Substitutions in an antibody Fv designed against an Arm DNA-binding domain

The target is an Arm DNA-binding domain-containing protein from Myroides odoratimimus, and the sequence used may be a single domain of it. The site spans strands, helices and adjoining loops, and mixes charged side chains with hydrophobic patches. Every effect on binding described here comes from scoring a computed structure of the interface, and none has been measured.

Target sequence: MMKTSLKIVLKKTKLSDGTYPINLRVTINRRSKFYKTPYSTAPKFWNAKVGEFTSKFPNFLQANRILSTLKQDASKVLDLMIEQEKEFTLEVFDSLLRPEKVCFNPRYPRVF

Starting Fv: VH: QVQLVQSGAEVKKPGASVKVSCKASGYKLRFFMMHWVRQAPGQGLEWMGEIFEGVPVTNYNEKFKSRVTMTRDTSTSTVYMELSSLRSEDTAVYYCAREHFSNGLDLWGQGTTVTVSS VL: DIQMTQSPSSLSASVGDRVTITCRASQGVIWDFAWYQQKPGKAPKLLIYSAFFRYTGVPSRFSGSGSGTDFTFTISSLQPEDIATYYCQQDLTHTSTFGQGTKLEIK

Predicted starting complex, target first:
Amino acid sequence: MMKTSLKIVLKKTKLSDGTYPINLRVTINRRSKFYKTPYSTAPKFWNAKVGEFTSKFPNFLQANRILSTLKQDASKVLDLMIEQEKEFTLEVFDSLLRPEKVCFNPRYPRVF
Amino acid sequence: QVQLVQSGAEVKKPGASVKVSCKASGYKLRFFMMHWVRQAPGQGLEWMGEIFEGVPVTNYNEKFKSRVTMTRDTSTSTVYMELSSLRSEDTAVYYCAREHFSNGLDLWGQGTTVTVSS
Amino acid sequence: DIQMTQSPSSLSASVGDRVTITCRASQGVIWDFAWYQQKPGKAPKLLIYSAFFRYTGVPSRFSGSGSGTDFTFTISSLQPEDIATYYCQQDLTHTSTFGQGTKLEIK
Repeated sequence: MMKTSLKIVLKKTKLSDGTYPINLRVTINRRSKFYKTPYSTAPKFWNAKVGEFTSKFPNFLQANRILSTLKQDASKVLDLMIEQEKEFTLEVFDSLLRPEKVCFNPRYPRVF
Repeated sequence: QVQLVQSGAEVKKPGASVKVSCKASGYKLRFFMMHWVRQAPGQGLEWMGEIFEGVPVTNYNEKFKSRVTMTRDTSTSTVYMELSSLRSEDTAVYYCAREHFSNGLDLWGQGTTVTVSS
Repeated sequence: DIQMTQSPSSLSASVGDRVTITCRASQGVIWDFAWYQQKPGKAPKLLIYSAFFRYTGVPSRFSGSGSGTDFTFTISSLQPEDIATYYCQQDLTHTSTFGQGTKLEIK
């Protein structure tokens, strides 16, 4: 059976400033791709079980809202793939992430 | 139409600063990174840094870190790159380019030529 | 910092030839890897992202592959309009580096 997951994770690679990158991990059929977020942090500010900043992080509410919105956008793409019976691959997921390709062509509105 | 439109060409003297603008239009920005990339005459592409559109998070190439500042004005969907203490080797075309969800730099500005000469 | 070694620096080929350009990253970067085409006087254009995926509207003759630190860009049948300089890029969090470029000319 098809398996998908979305998780915001602190990667194990330490950056030069001593922090660790925060990425969105998208898994489709046991293949994973990591998507950048603007954030990196020390583990003491990160709740790995929930996938969000703890209240010890300055501006954690704003940061968590941004991370939640990113995860929500990804979830909507997965939902669209299900609704439209798309092939479940990272390639199709990536193609649907781009927001600019929906065009209504007024020359053929009634033909649709 | 989806596009990045940059400010016009600049001629500067050594020691001055330049501030280049990059205005996004035709799409709603969410979780985009804006990158700045320069290209000296006859040379390759050189990454200068990045700024997240939605929050004041920047990452600079160490080569430029002491002289570069990237800022944003969310009300106008505009990103700025300022390079100070200009030298003749800073003569280049400066590009802004967007990145969405690690999908590569899929939209580029037209470039801004900055010439540094006495 | 991740170093990128792109080869060859220049290449001359005939229309219809298979063209291969390579990049080596100093660290593994597979999902954060891209290829760009730049024509003189123009901004670069994204061709391949995430090492393998063709960007929208890119002809099927362009492809990317790679494993670990070694990445390959291929034009399966060179066309006259493919005259350009090609760049690889790694785009890891907090850092990005372009290869030195490959100038492609047609005989």

Residues are numbered sequentially along each chain, not by an antibody scheme, and binder residues are marked heavy or light. In the starting model, heavy E50, heavy E99 and light D91 form salt bridges with target K36. Heavy F31 and heavy F101 lie against the surface around target L70, while light F53 covers the helix bearing target L90, E91 and D94. Each step modifies the running best, initially this design, and is compared with it.

Step 1, heavy S102R in CDR-H3, ranks worse. The serine rests against target Y35 and hydrogen bonds to the backbone of target K36. With arginine, the complex cannot be modelled reliably. A long cation probably fits poorly where a small hydroxyl group approaches the main chain beside a lysine, and the serine stays.

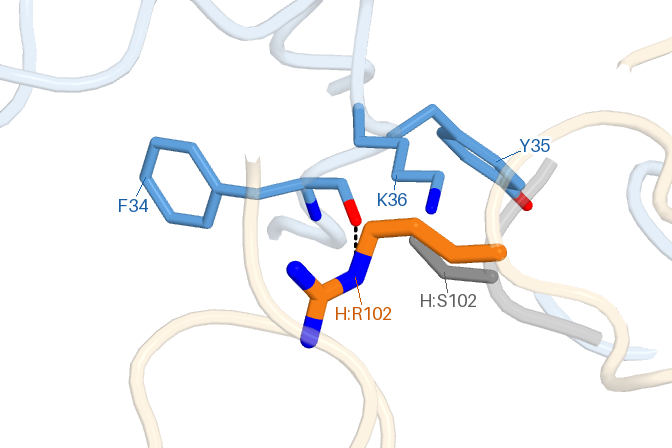
Heavy S102R with target F34, Y35 and K36, showing the old side chain in gray, the new one in orange and the target residues in blue. Only one of the repeated predictions is pictured each time, with dashes for its possible hydrogen bonds; the text goes by what most predictions agree on, which may be fewer bonds.

Step 2 combines heavy L29Y + heavy G104R, and predicted binding is reduced. Neither original residue, in CDR-H1 and CDR-H3 respectively, touches the target consistently, and the variant has no dependable binding geometry, so contacts do not explain the result. Replacing glycine may distort its loop, but this step cannot separate the substitutions. The starting design is kept.

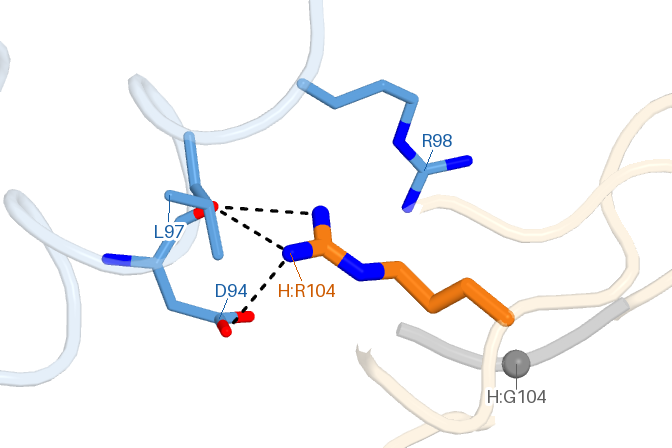
Heavy G104R with target D94, L97 and R98.

Step 3, heavy M33Y + light Y55F, is predicted to boost binding. The CDR-H1 methionine has no lasting contact, whereas the tyrosine lies against target K36 and P38 and hydrogen bonds to the backbone of target T37. In CDR-L2, either ring at light 55 contacts target R98. Elsewhere, heavy N103 gains packing against target D94 and light W31 against target S32, while heavy V55 leaves target P38. The new tyrosine contacts are a plausible source of the gain, although neither substitution is tested alone. Both enter the running best.

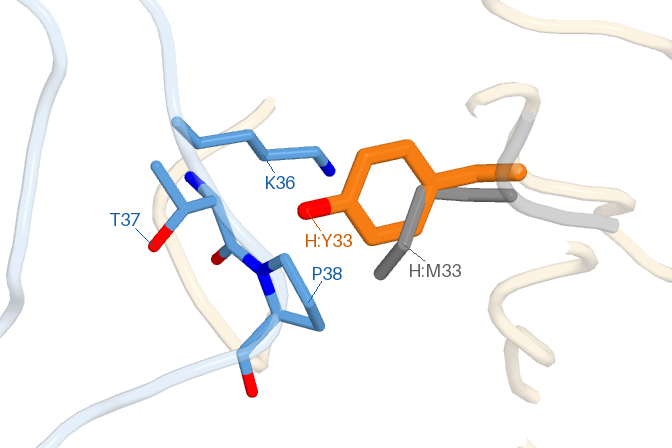
Heavy M33Y with target K36, T37 and P38.

Step 4, heavy Y33R + heavy D106G, ranks far worse. It removes the newly placed ring together with a CDR-H3 aspartate that, in the running best, forms a salt bridge with target R98. No reliable complex emerges. An arginine beside target K36 and the loss of an acid beside target R98 could both be electrostatically costly, and the pair is discarded.

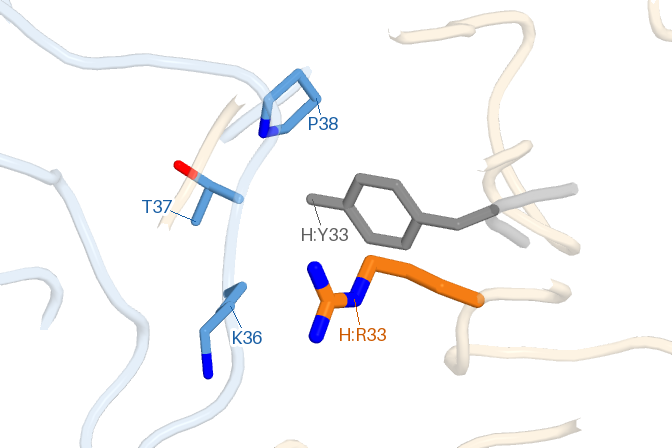
Heavy Y33R with target K36, T37 and P38.

In step 5, heavy R98K makes the design much less likely to bind, by the model. This arginine, at the base of CDR-H3, forms a salt bridge with target E100. Lysine preserves the charge, yet the placement of the Fv becomes uncertain. The position therefore seems to need the reach or the broad hydrogen-bonding group of arginine, which is retained.

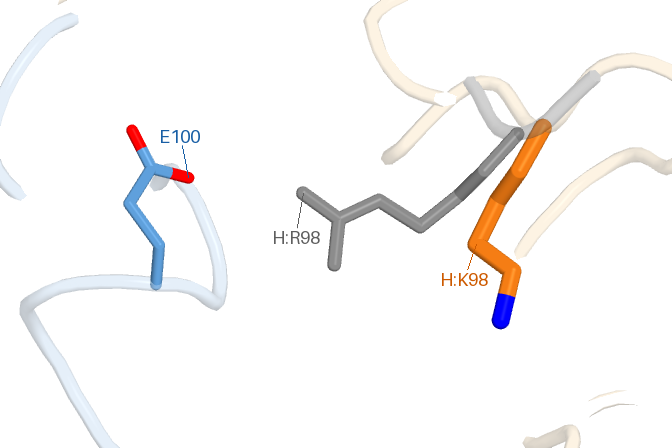
Heavy R98K with target E100.

Step 6, heavy N103D, is predicted to be very harmful. The CDR-H3 asparagine hydrogen bonds to target K33 and D94, and its backbone bonds to target R98. Aspartate has nearly the same shape, but it lacks the amide donor and would bring a negative charge next to target D94. This may be why the variant fails to dock convincingly, and it is not carried forward.

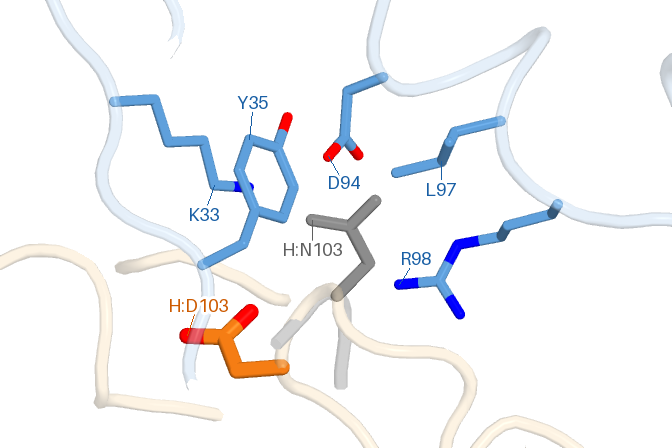
Heavy N103D with target K33, Y35, D94, L97 and R98.

Step 7, light F55Q, ranks worse. Glutamine exchanges the ring's packing against target R98 for a hydrogen bond to the same residue. Heavy F52 gains contact with target I66, but heavy V2 separates from target E100, heavy H100 stops packing against target L97, and heavy N103 loses its bond to target K33. A flat aromatic face appears to support this region better than a flexible polar group, and phenylalanine remains.

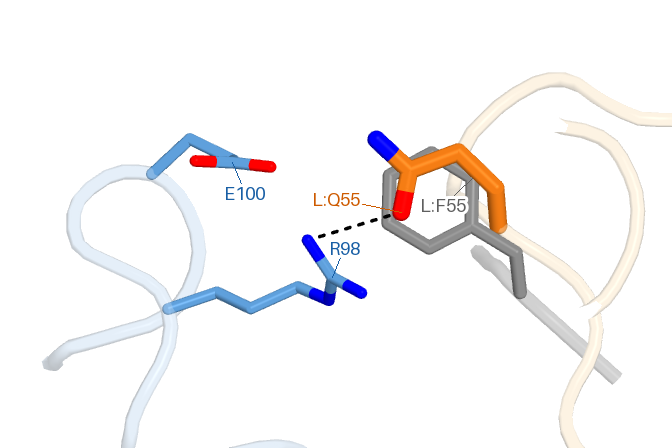
Light F55Q with target R98 and E100.

With heavy F31K + light F55H in step 8, predicted binding is reduced. The CDR-H1 phenylalanine covers target I66, T69 and L70, whereas lysine forms a salt bridge with target D73 instead. Light H55 only grazes target R98. The Fv shifts, bringing heavy F52 against target I66 and ending the packing of heavy N103 against target D94. The new ion pair apparently does not repay the lost aromatic packing, though the cost cannot be divided between the substitutions. Neither is kept.

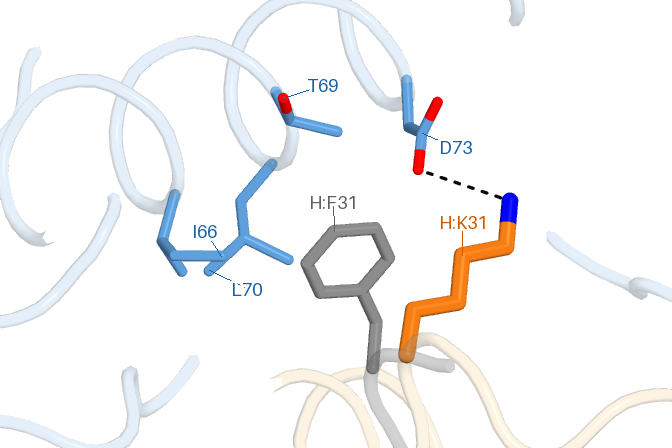
Heavy F31K with target I66, T69, L70 and D73.

Step 9 introduces heavy L29Y alone, and predicted binding is greatly improved. Where leucine makes no consistent contact, tyrosine hydrogen bonds to target D73 and fits against target D73, P99 and F104. CDR-H3 also engages more closely: heavy R98 meets target P99, heavy H100 meets target R98, and heavy N103 bonds to the backbone of target D94. Light W31 gives up its packing against target S32. Tyrosine seems suited to a spot that offers both nonpolar surface and a carboxylate, and it joins the running best. In hindsight, heavy G104R is the likelier liability in step 2, although the background has since changed.

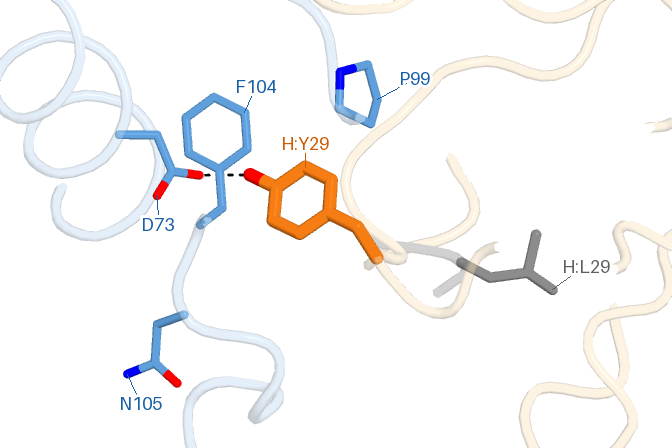
Heavy L29Y with target D73, P99, F104 and N105, the previous binder being superimposed on the new pose.

Step 10, heavy Y33W + light D91F, is predicted to diminish binding sharply. It removes the hydroxyl that can bond to the backbone of target T37 and the CDR-L3 acid paired with target K36. The resulting structure is too uncertain to interpret. Larger rings may crowd the target lysine while leaving its charge less well compensated, but either substitution could be responsible. Both are dropped.

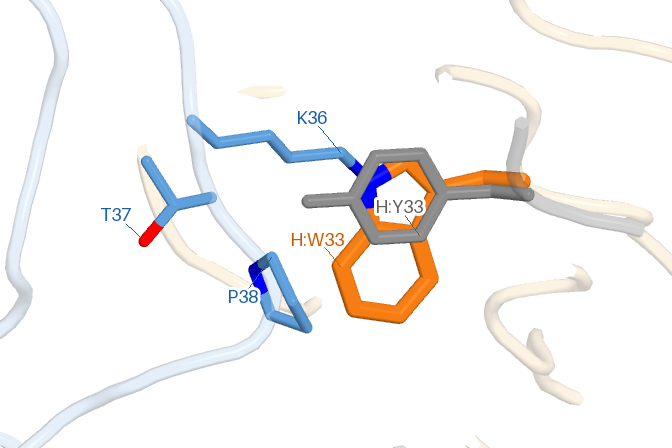
Heavy Y33W with target K36, T37 and P38.

Step 11, heavy N103R, ranks far worse. The asparagine's hydrogen bonds to target K33, R98 and the backbone of D94 and L97 give way to simple packing against target L97. Heavy Y29 also loses target D73 and F104. Heavy R30 pairs with target D73 instead, at the price of approaching the like charge of target K76, and light Y49 bonds to target D94. Together with step 6, this suggests that heavy 103 needs a compact, neutral amide, and the asparagine stays.

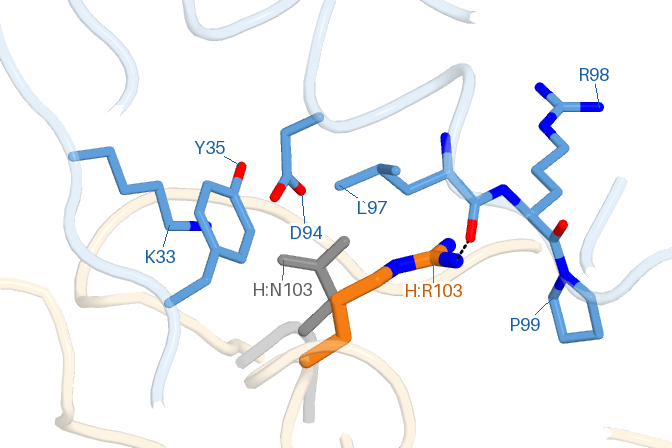
Heavy N103R with target K33, Y35, D94, L97, R98 and P99.

In step 12, heavy H100M + light W31F is predicted to be strongly harmful. The histidine bonds to the backbone of target L97 and nestles among target L97, R98, P99 and F104. The CDR-L1 tryptophan bonds to the backbone of target S32 and touches target K33 and L90. Neither replacement has a side-chain hydrogen-bond donor, which may explain why the model finds no settled arrangement. Their separate effects are unknown, and the running best stands.

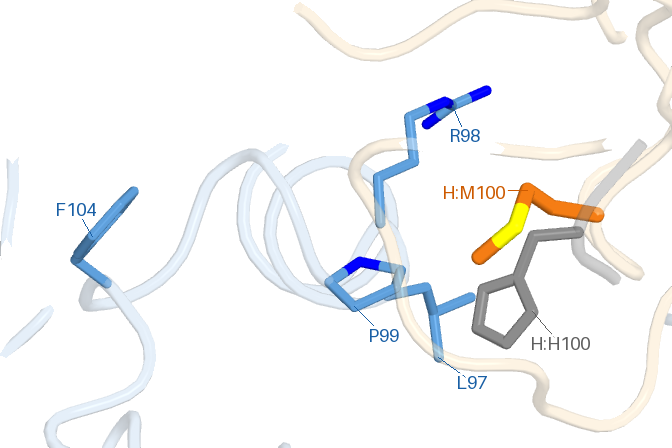
Heavy H100M with target L97, R98, P99 and F104.

Step 13, heavy Y33F + light T93S, leaves predicted binding essentially unchanged. Phenylalanine loses the backbone hydrogen bond but lies along target K36, T37 and P38. In CDR-L3, threonine rests on target P21, whereas serine only brushes target L15 and P21. Heavy V55 regains target P38, and heavy N103 loses its bond to the backbone of target L97. Unless the substitutions offset each other, the ring at heavy 33 seems to matter more than its hydroxyl. The pair is not adopted.

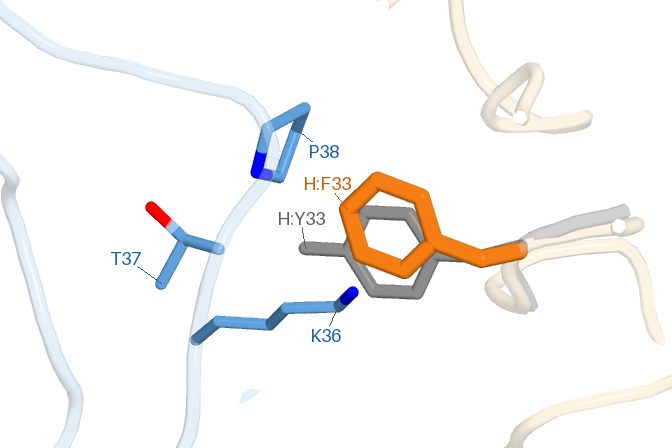
Heavy Y33F with target K36, T37 and P38.

After heavy V55L in step 14, the design is much less likely to bind, by the model. The CDR-H2 valine contacts target Q62 and I66, while leucine contacts target Y39 and I66. The Fv moves, heavy Y29 loses target D73 and F104, and heavy R30 pairs with target D73. The longer side chain may lever the binder out of its preferred orientation, and valine is retained.

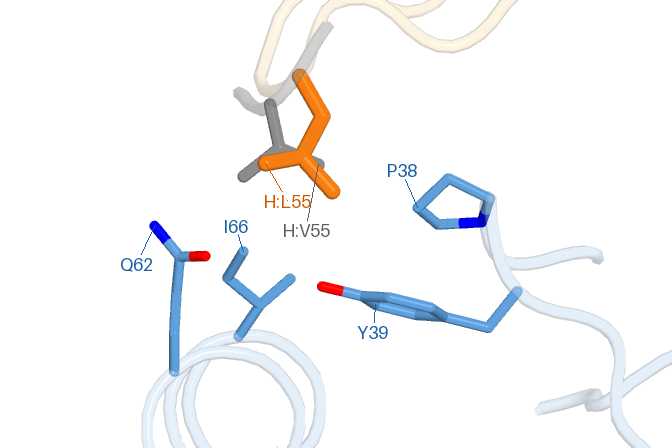
Heavy V55L with target P38, Y39, Q62 and I66.

Step 15, light T93V, ranks far worse. Valine keeps the threonine's contact with target P21 and adds target L15, and light H94 gains a hydrogen bond to target S40. Across the interface, however, heavy Y29 again loses target D73 and F104. That loss may account for the outcome, but the local contacts do not reveal why it occurs. Threonine stays.

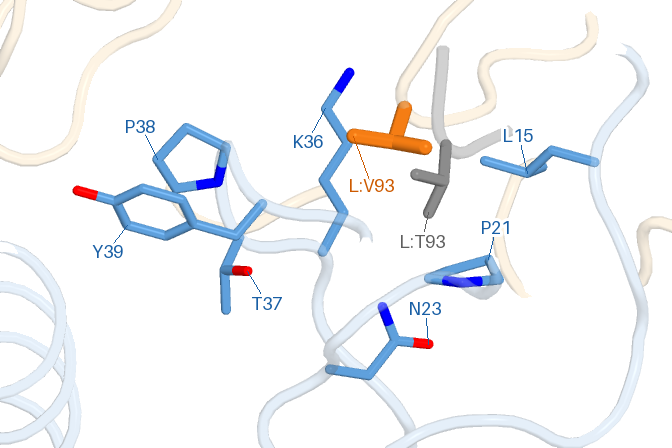
Light T93V with target L15, P21, N23 and K36 to Y39.

Step 16, heavy V57I, is predicted to be helpful. Valine at this CDR-H2 position touches target P38, and isoleucine keeps that contact while extending to target Y39. The extra carbon probably fills available space while preserving the beta-branched shape. The substitution becomes part of the running best.

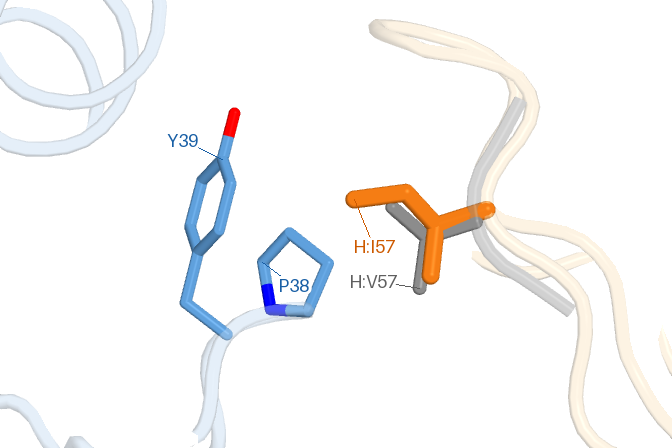
Heavy V57I with target P38 and Y39.

With heavy H100G in step 17, predicted binding is greatly reduced. Glycine removes the side chain that lies against target L97, R98 and P99 and can bond to the backbone of target L97, and it may also loosen CDR-H3. No trustworthy complex is obtained. This single substitution supports the importance of the histidine that step 12 suggests, and it is rejected.

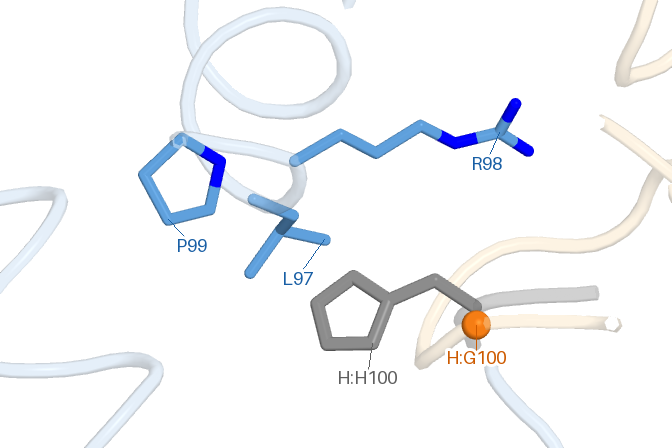
Heavy H100G with target L97, R98 and P99.

The best design overall is that of step 16, carrying heavy L29Y + heavy M33Y + heavy V57I + light Y55F. It ranks far better than the starting Fv, and its interface is predicted with confidence.

Final Fv: VH: QVQLVQSGAEVKKPGASVKVSCKASGYKYRFFYMHWVRQAPGQGLEWMGEIFEGVPITNYNEKFKSRVTMTRDTSTSTVYMELSSLRSEDTAVYYCAREHFSNGLDLWGQGTTVTVSS VL: DIQMTQSPSSLSASVGDRVTITCRASQGVIWDFAWYQQKPGKAPKLLIYSAFFRFTGVPSRFSGSGSGTDFTFTISSLQPEDIATYYCQQDLTHTSTFGQGTKLEIK

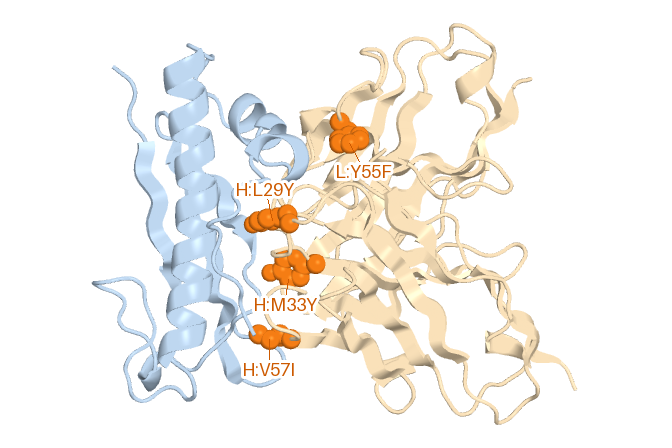
The whole final complex, with the target in pale blue, the binder in pale orange and the side chains that differ from the start as orange spheres.

The predictions favor a binder whose CDR-H3 matches the target closely in shape and hydrogen bonding. Arginine at heavy 98 pairs with target E100, while histidine at heavy 100, serine at heavy 102 and asparagine at heavy 103 bond to the target backbone. Acids at heavy 50, heavy 99 and light 91 surround target K36, and another at heavy 106 meets target R98, although none is tested alone.

Around this core, the model prefers tyrosine at heavy 29 for target D73 and P99, a six-membered aromatic ring at heavy 33 for target K36 and P38, and a similar ring at light 55 for target R98. Phenylalanines at heavy 31 and heavy 101 cover the patch around target L70. Aliphatic size depends on position, with isoleucine favored at heavy 57 and valine at heavy 55. The predictions argue against new charges at heavy 102 or 103, against trading aromatic packing for polar contacts, and against any substitution, however conservative it looks, that draws heavy Y29 away from target D73.